# Side-chain swaps in a nanobody against a Hyphomicrobiales RNA-binding protein

The target is an RNA-binding protein from Hyphomicrobiales: MAAGEQRIDKWLFFARVVKSRSLAQKLAVSGAVRVNREKISHAARLVRPGDVLTISIHDRIRILKILDSGDRRGPAPEAALLFQDLTSARADAKPAVSQDEG

The starting nanobody, numbered sequentially along its chain, is: EVQLVESGGGVVQPGGSLRLSCAASGFISDVRMMYWYRQAAGIERELIAAISHIDIASYVDSVKGRFTISRDNSENTMYLQMNSLRAEDTGLYYCARRYYVRLPSGGYENYRSWGQGTLVTVSS

Predicted structure:
């Protein structure tokens, strides 16, 4: 058991991927989520920093790399720090796309 | 018990630069997220930048392109490089950190600690 592990239903809710914990649970059990390309079916599945999620929601695919677990559902800027969104930049990304270094 | 100390604040002219530091006292085994907030007079404290334990940074729009958050794991220190400063950047700047503490019963708890702030004044 490693630090930073978190149930995917909590993570999805804290990261503001879905509006409620109950929707997070429904999404996770529906087969709409993959963790490192493996389709999952349990809302209690543990995820950790470095995992890559593929989430099918509203006929769209989101690809999110987990950066950290959450401790609450905070404001959107805080929640955005729990992941790196790879959806549009995945194929040609350089590290600079996700790091705002001067 | 973690204590955070900000430093590097001061008075600077518009267009100038400052570098803030946030040093953590003591040993912390599992630091996750680190943040910079600022508070202008009469306004609620606002998040301005954050950095993950793998050095992925995020910023609010008002500072994007001008501020750079970074960390030095060997010194247990976080920085905020502030360039092209404007009068509206004046305020008290706080750092904050999230970290995990292993529970005797198993599992982990998230904790968040705050510094006391360092004052930045941008005036001609």
């Amino acid at each position: 058991m490693a630090a930073g592990e978190q149930r995917i239903d909590k993570w999805l809710f804290f990261a503001r991927v879905v509006k409620s914990r109950s929707l997070a649970q429904k999404l996770a059990v529906s087969g709409a989520v993959r963790v490192n390309r493996e389709k999952i079916s349990h809302a209690a599945r543990l995820v950790r920093p470095g995992d890559v999620l593929t989430i099918s929601i509203h006929d769209r695919i989101r690809i999110l790399k987990i950066l950290d677990s959450g401790d609450r559902r905070g404001p959107a800027p805080e929640a955005a720090l729990l992941f790196q969104d790879l959806t549009s930049a995945r194929a040609d990304a350089k590290p600079a796309v996700s790091q705002d270094e001067g | 018990e973690v204590q955070l100390v900000e430093s590097g604040g001061g008075v600077v002219q518009p267009g100038g630069s400052l570098r803030l530091s946030c040093a953590a006292s003591g040993f912390i085994s599992d630091v996750r997220m680190m943040y910079w907030y600022r508070q202008a007079a009469g306004i609620e404290r606002e998040l301005i930048a954050a950095i993950s334990h793998i050095d992925i940074a995020s910023y609010v729009d008002s500072v994007k392109g001008r501020f750079t958050i970074s960390r030095d794991n060997s010194e247990n220190t976080m920085y905020l490089q502030m360039n092209s400063l404007r009068a509206e950047d004046t305020g008290l700047y706080y750092c904050a950190r999230r970290y995990y503490v292993r529970l005797p019963s198993g599992g982990y708890e998230n904790y968040r600690s705050w510094g006391q702030g360092t004052l930045v004044t941008v005036s001609s």

Every structure and binding outcome described here is a computational prediction rather than a measurement.

## The binder loops around target D68

If R32F in CDR1 and Y100H in CDR3 are made together, binding is predicted to be comparable to that of the starting design. Binder position 32 trades a salt bridge with target D68 for packing against target A3 and P49. Histidine gives up the tyrosine's hydrogen bonds to target D68 and S69 and bonds to the backbone of target G4. Either the new contacts compensate or the old ones contribute little. The starting design remains the template, the best design so far and the basis for the next candidate.

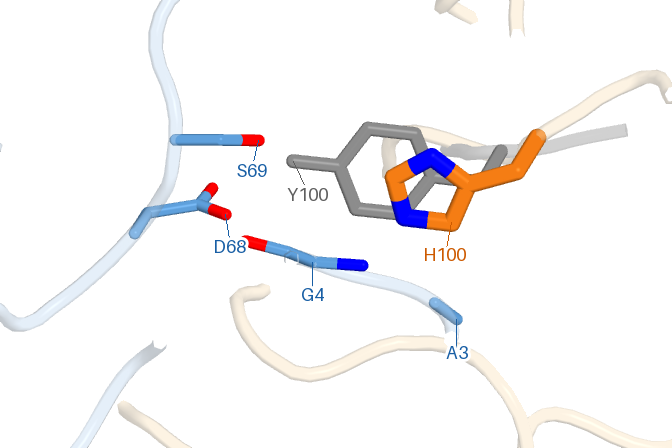
The Y100H swap, with the old side chain in gray, the new one in orange and target A3, G4, D68 and S69 in blue. Dashes in these pictures mark polar contacts in a single prediction; the text follows the consensus of the predictions, so the two can differ.

The M33N variant, altered in CDR1, is predicted to be a stronger binder than the template. Methionine lies against target D68 and L81, whereas asparagine touches only L81. Since the candidate improves while shedding a contact, the long methionine may fit this space awkwardly. M33N is carried forward.

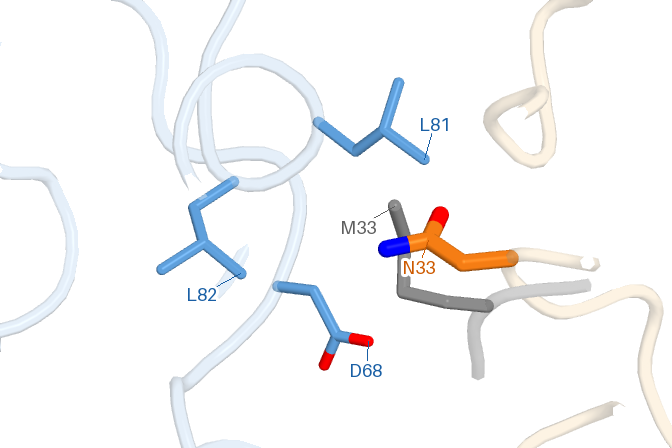
The M33N swap beside target D68, L81 and L82.

## CDR1, CDR2 and the target helix

Placing S58N in the binder's CDR2 is predicted to weaken binding. Serine rests against P77 in the target helix, but the asparagine candidate cannot be placed on the target with any confidence. With no reliable new contacts to examine, the cause remains open, and serine stays.

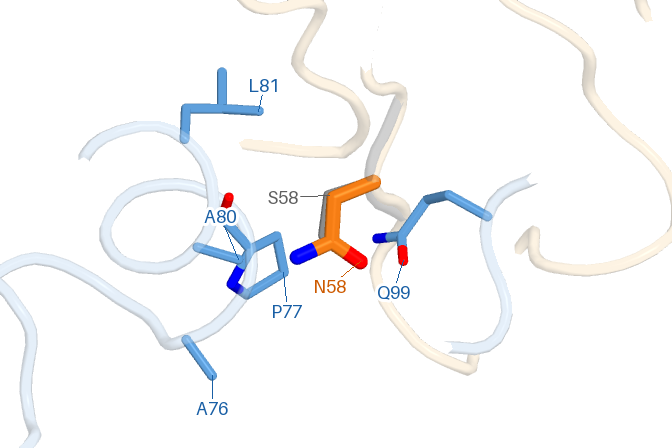
The S58N variant laid onto the earlier design's pose, with target A76, P77, A80, L81 and Q99.

Against the target, the D55L form is predicted to perform better than the template. Neither side chain at this CDR2 position keeps a steady contact, although elsewhere binder R32 gains packing against target D68, and binder L47 against target P77. The benefit seems indirect, perhaps arising from an altered loop shape or from less negative charge on a binder that faces an acidic site. D55L joins the template.

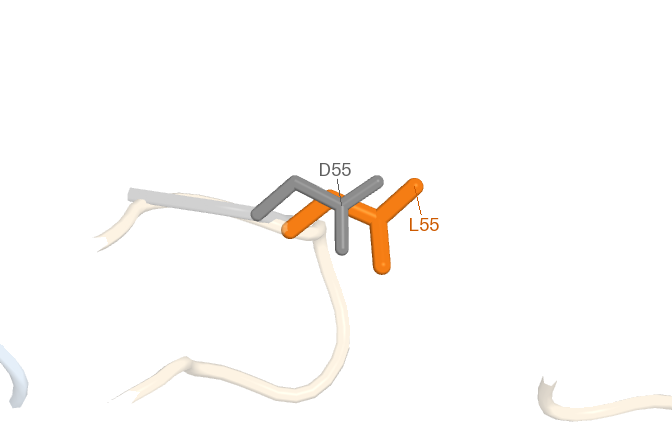
The D55L swap, with no target residue near enough to be drawn.

Grafting N33G and I54V onto the template greatly improves its predicted grip. Glycine only grazes target L81, where asparagine packs, and valine preserves the isoleucine's contact with target L67. Binder Y35 and S52 now meet target L81, and binder A50 meets target P77. Meanwhile, binder S58 loses its packing on L81 and its hydrogen bond to the P77 backbone. Removing a side chain plausibly lets the helix settle against these neighbours, but this candidate cannot apportion credit between the swaps. Both are carried forward.

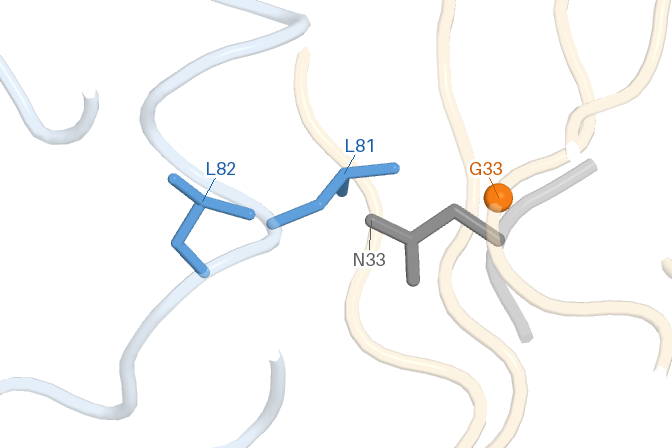
The N33G swap beside target L81 and L82.

## CDR3, CDR1 and the target's acidic residues

If R112L is made in CDR3, binding is expected to be far poorer. Arginine forms salt bridges with target D71 and E78 and lies against target R72 despite their like charges. Leucine makes no lasting contact. The attraction to the acidic residues appears to outweigh any repulsion from R72, and a shorter, uncharged side chain cannot replace it. The template keeps R112.

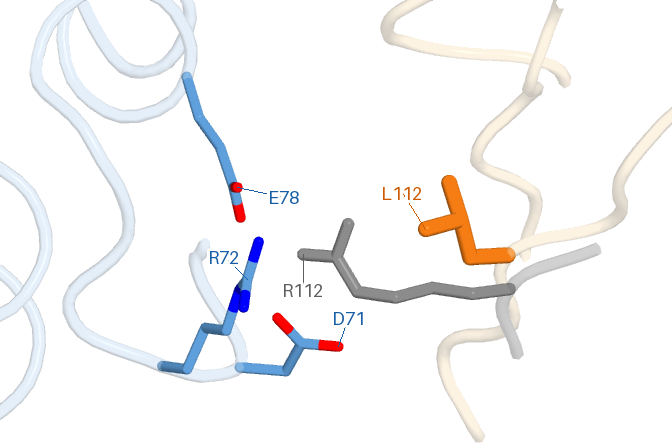
The R112L swap among target D71, R72 and E78.

The variant combining G33L and Y100R is predicted to be a much weaker binder than the template. Leucine packs against target L81, while the new arginine forms a salt bridge with target D68 and a hydrogen bond to target S69. However, binder Y35 loses L81 and binder R32 loses its own bridge to D68. Each new side chain may thus displace an existing partner. Their separate costs are unresolved, and neither swap is retained.

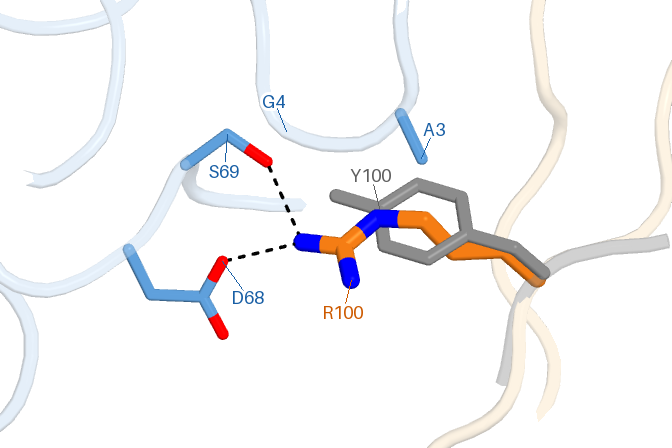
The Y100R swap with target A3, G4, D68 and S69.

## The helix edge and the loop contacts of CDR3

Introducing S58N into the current, G33-bearing template weakens predicted binding. Asparagine touches target P77 as serine does, but binder A50 loses its contact with that proline. The larger side chain may hold the helix away from the neighbouring binder surface, and the swap is set aside.

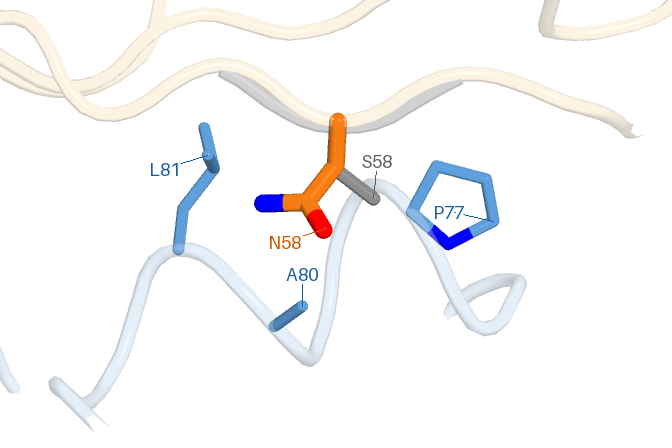
The S58N swap near target P77, A80 and L81, with the old binder laid onto the new pose.

The Y100S form is computed to perform on a par with the template. Tyrosine packs against target A3 and hydrogen-bonds to target D68 and S69, whereas serine has no stable partner. Binder H53 gains packing on D68 as binder R32 loses it. The tyrosine's bonds may bring little net benefit, as often happens when water can satisfy the same groups. The template is unchanged.

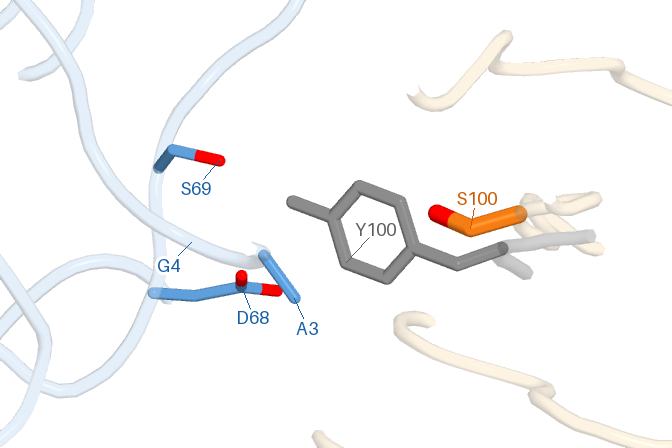
The Y100S swap with target A3, G4, D68 and S69.

Grafting G33N and R112I onto the template sharply loosens its modelled grip. Asparagine makes hydrogen bonds with target D68 and the backbone of target L81, but isoleucine forfeits the salt bridges to target D71 and E78. The pose shifts, and binder Y35, A50 and S52 lose helix contacts. The result agrees with R112L, although restoring a side chain at binder position 33 may also contribute. Both swaps are dropped.

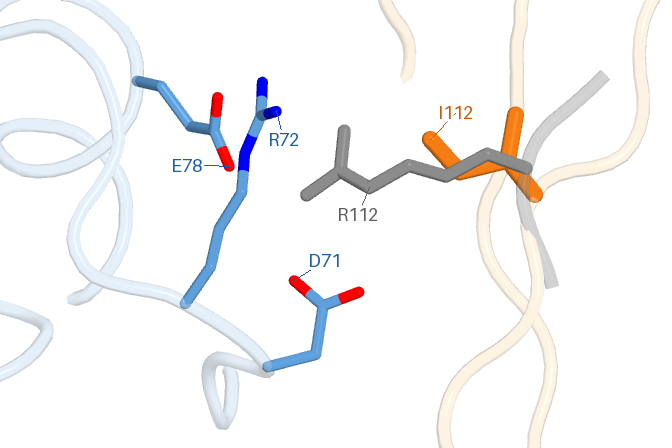
The R112I swap among target D71, R72 and E78.

If S58I is made, binding is predicted to be far poorer. Isoleucine exchanges the serine's contact with target P77 for packing against target A80, L81 and V97. At the same time, binder A50 leaves P77 and binder S52 leaves L81. A polar and a nonpolar replacement have now each fared worse, which suggests that size is the difficulty. Serine remains.

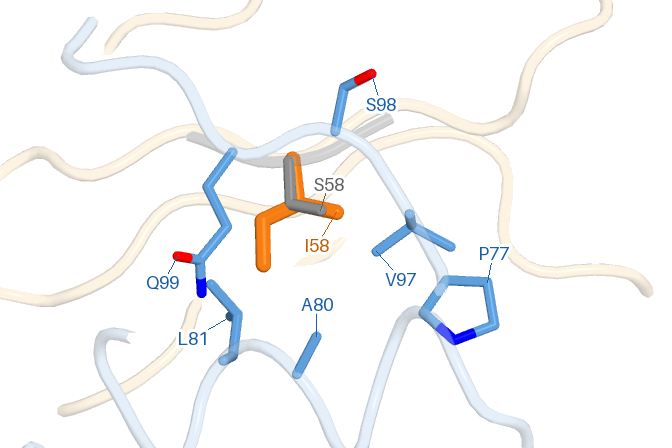
The S58I swap near target P77, A80, L81 and V97, with the old binder laid onto the new pose.

The Y108G variant is about the same as the template in predicted binding. This CDR3 tyrosine lies against target A2 and A3, and glycine holds neither. Binder Y100 also loses target A3, and binder Y35 loses target L81, without evident cost. Contacts with the target's N-terminal loop seem dispensable, possibly because that segment is mobile. The swap is not adopted.

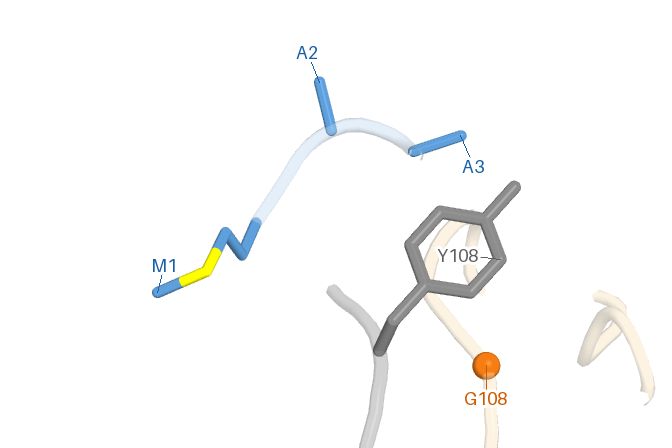
The Y108G swap beside target M1, A2 and A3.

## The surroundings of target L81 and D71

Making A50L in the binder's CDR2 is predicted to weaken binding greatly. Alanine fits against both target P77 and L81, whereas leucine keeps only L81. The binder moves into a different pose, and its R32 loses the salt bridge with target D68. The space beside the helix probably accommodates a methyl group but not a leucine, so added hydrophobic surface comes at the expense of fit. Alanine is kept.

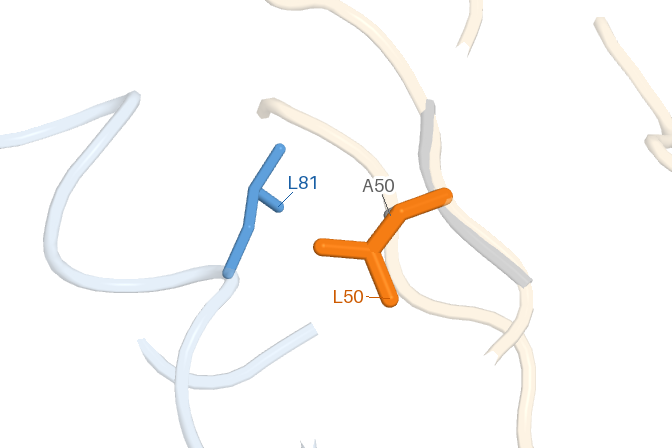
The A50L swap beside target L81, with the old binder laid onto the new pose.

Against the target, the N110D form is expected to perform about as well as the template. The CDR3 asparagine rests on target D71, and aspartate puts a like charge beside it. The contacts do not explain why this is tolerated, though nearby binder arginines might offset the repulsion. The template retains N110.

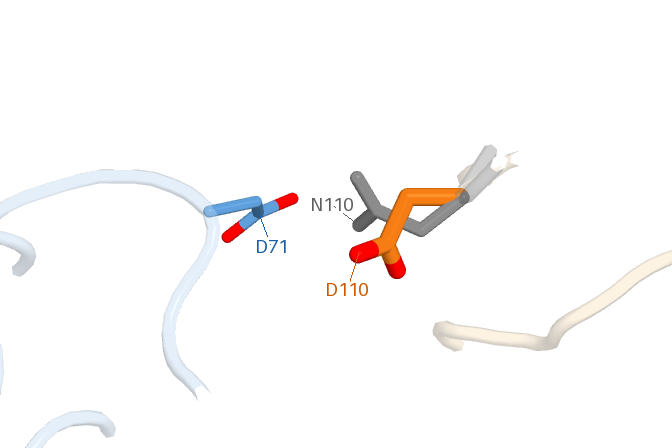
The N110D swap beside target D71.

Grafting I51L onto the template severely loosens its predicted grip. Both side chains merely brush target L81, and binder H53 gains a contact with target D68, so the interface offers no clear explanation. This position usually points into a nanobody's core, where altered branching could disturb the support of CDR2. Isoleucine stays.

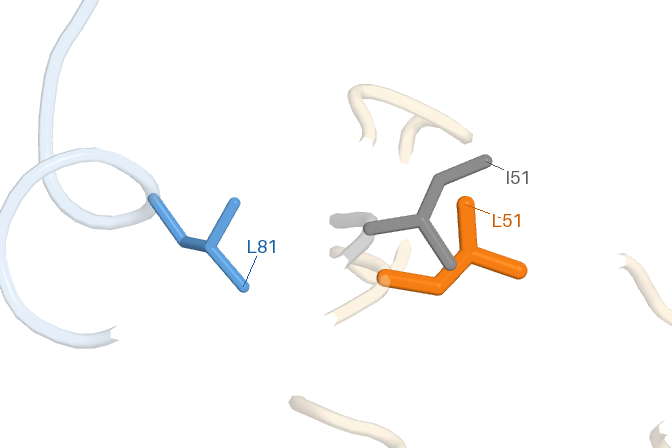
The I51L swap near target L81.

If G33I is made, binding is expected to be much poorer. Isoleucine packs directly against target L81, which glycine scarcely reaches. Binder S58 also gains L81, but binder Y35 and S52 lose it, and binder A50 loses target P77. These losses undo the contacts that appear with N33G and I54V. As a single swap, this candidate supports the inference that glycine serves by leaving room for the helix. G33 remains.

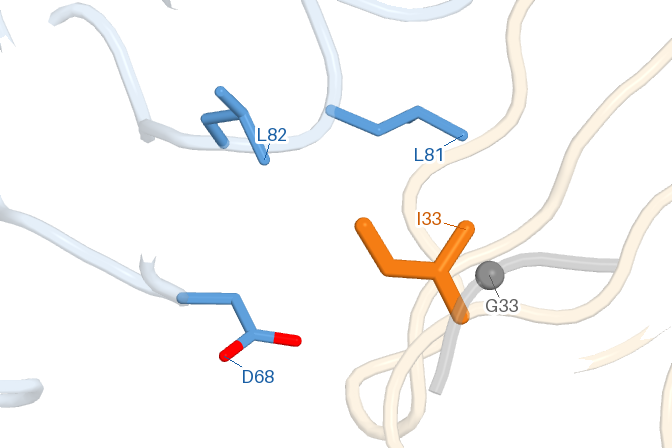
The G33I swap with target D68, L81 and L82.

## CDR2 and the margins of the site

The I56R variant is predicted to be a weaker binder than the template. Either side chain lies against Q84 on a target strand, so the differences arise nearby. Binder V54, Y35 and A50 lose target L67, L81 and P77, respectively, although binder S58 regains its hydrogen bond to the P77 backbone. A long, charged residue may unsettle the surrounding nonpolar packing. The swap is discarded.

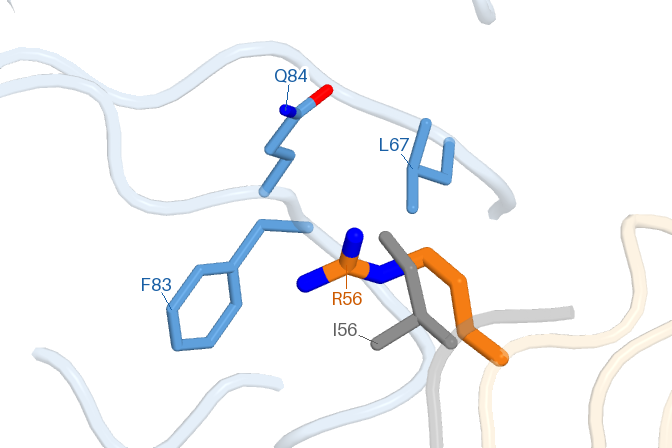
The I56R swap with target L67, F83 and Q84.

Combining I51R and Y100L in the binder greatly weakens predicted binding. Where isoleucine skims target L81, arginine hydrogen-bonds to the backbone of target G102. Leucine hardly reaches target A3 and lacks the tyrosine's hydrogen bonds, while binder R98 loses its bond to the backbone of target S69. Given the results for Y100S and I51L, binder position 51 is the likelier cause, but this pairing does not isolate it. Neither swap is kept.

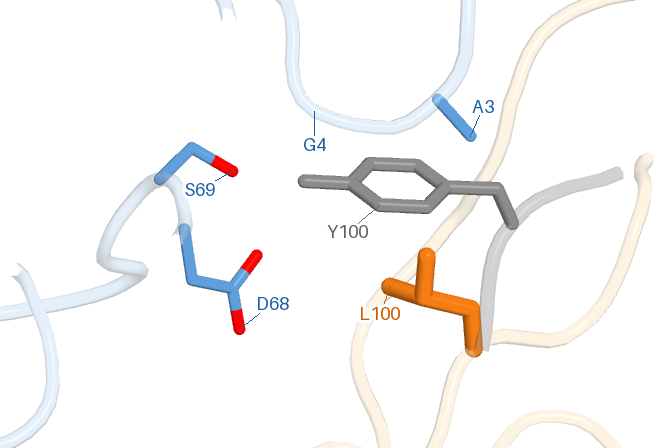
The Y100L swap with target A3, G4, D68 and S69.

## The interface as a whole

The best design carries M33G, I54V and D55L relative to the start. It is predicted to bind far better than the starting nanobody, and its interface is modelled with moderate confidence.

Its sequence is: EVQLVESGGGVVQPGGSLRLSCAASGFISDVRGMYWYRQAAGIERELIAAISHVLIASYVDSVKGRFTISRDNSENTMYLQMNSLRAEDTGLYYCARRYYVRLPSGGYENYRSWGQGTLVTVSS

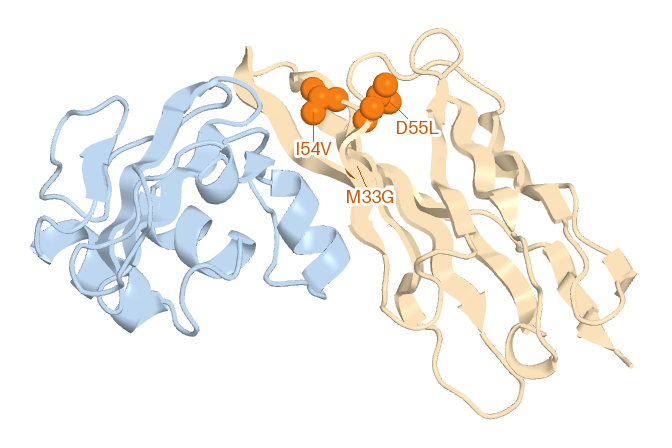
The final complex, with the target in pale blue, the binder in pale orange and the side chains that differ from the start as orange spheres.

The predictions favor a binder that leaves room for the target helix at P77 and L81. Binder Y35, L47, A50, S52, S58 and V60 line this surface, and small residues appear to let it fit closely: glycine at 33, alanine at 50 and serine at 58. Larger side chains at these three positions fare worse even when they make contacts of their own. In the adjoining part of CDR2, the predictions prefer isoleucine at 51, leucine over aspartate at 55 and isoleucine over arginine at 56. Valine at 54 maintains packing on target L67, though its separate contribution is unknown.

The predictions also favor positive charge facing the target's acidic residues. The clearest case is binder R112, bridging target D71 and E78. Binder R32 and R98 pair with target D68, but neither is tested alone, and R32 is replaced alongside Y100H without clear loss. Binder positions 100, 108 and 110 tolerate the single swaps tried. The changes to avoid, on this computed evidence, are adding bulk against the helix, replacing binder I51 and removing the arginine at binder position 112.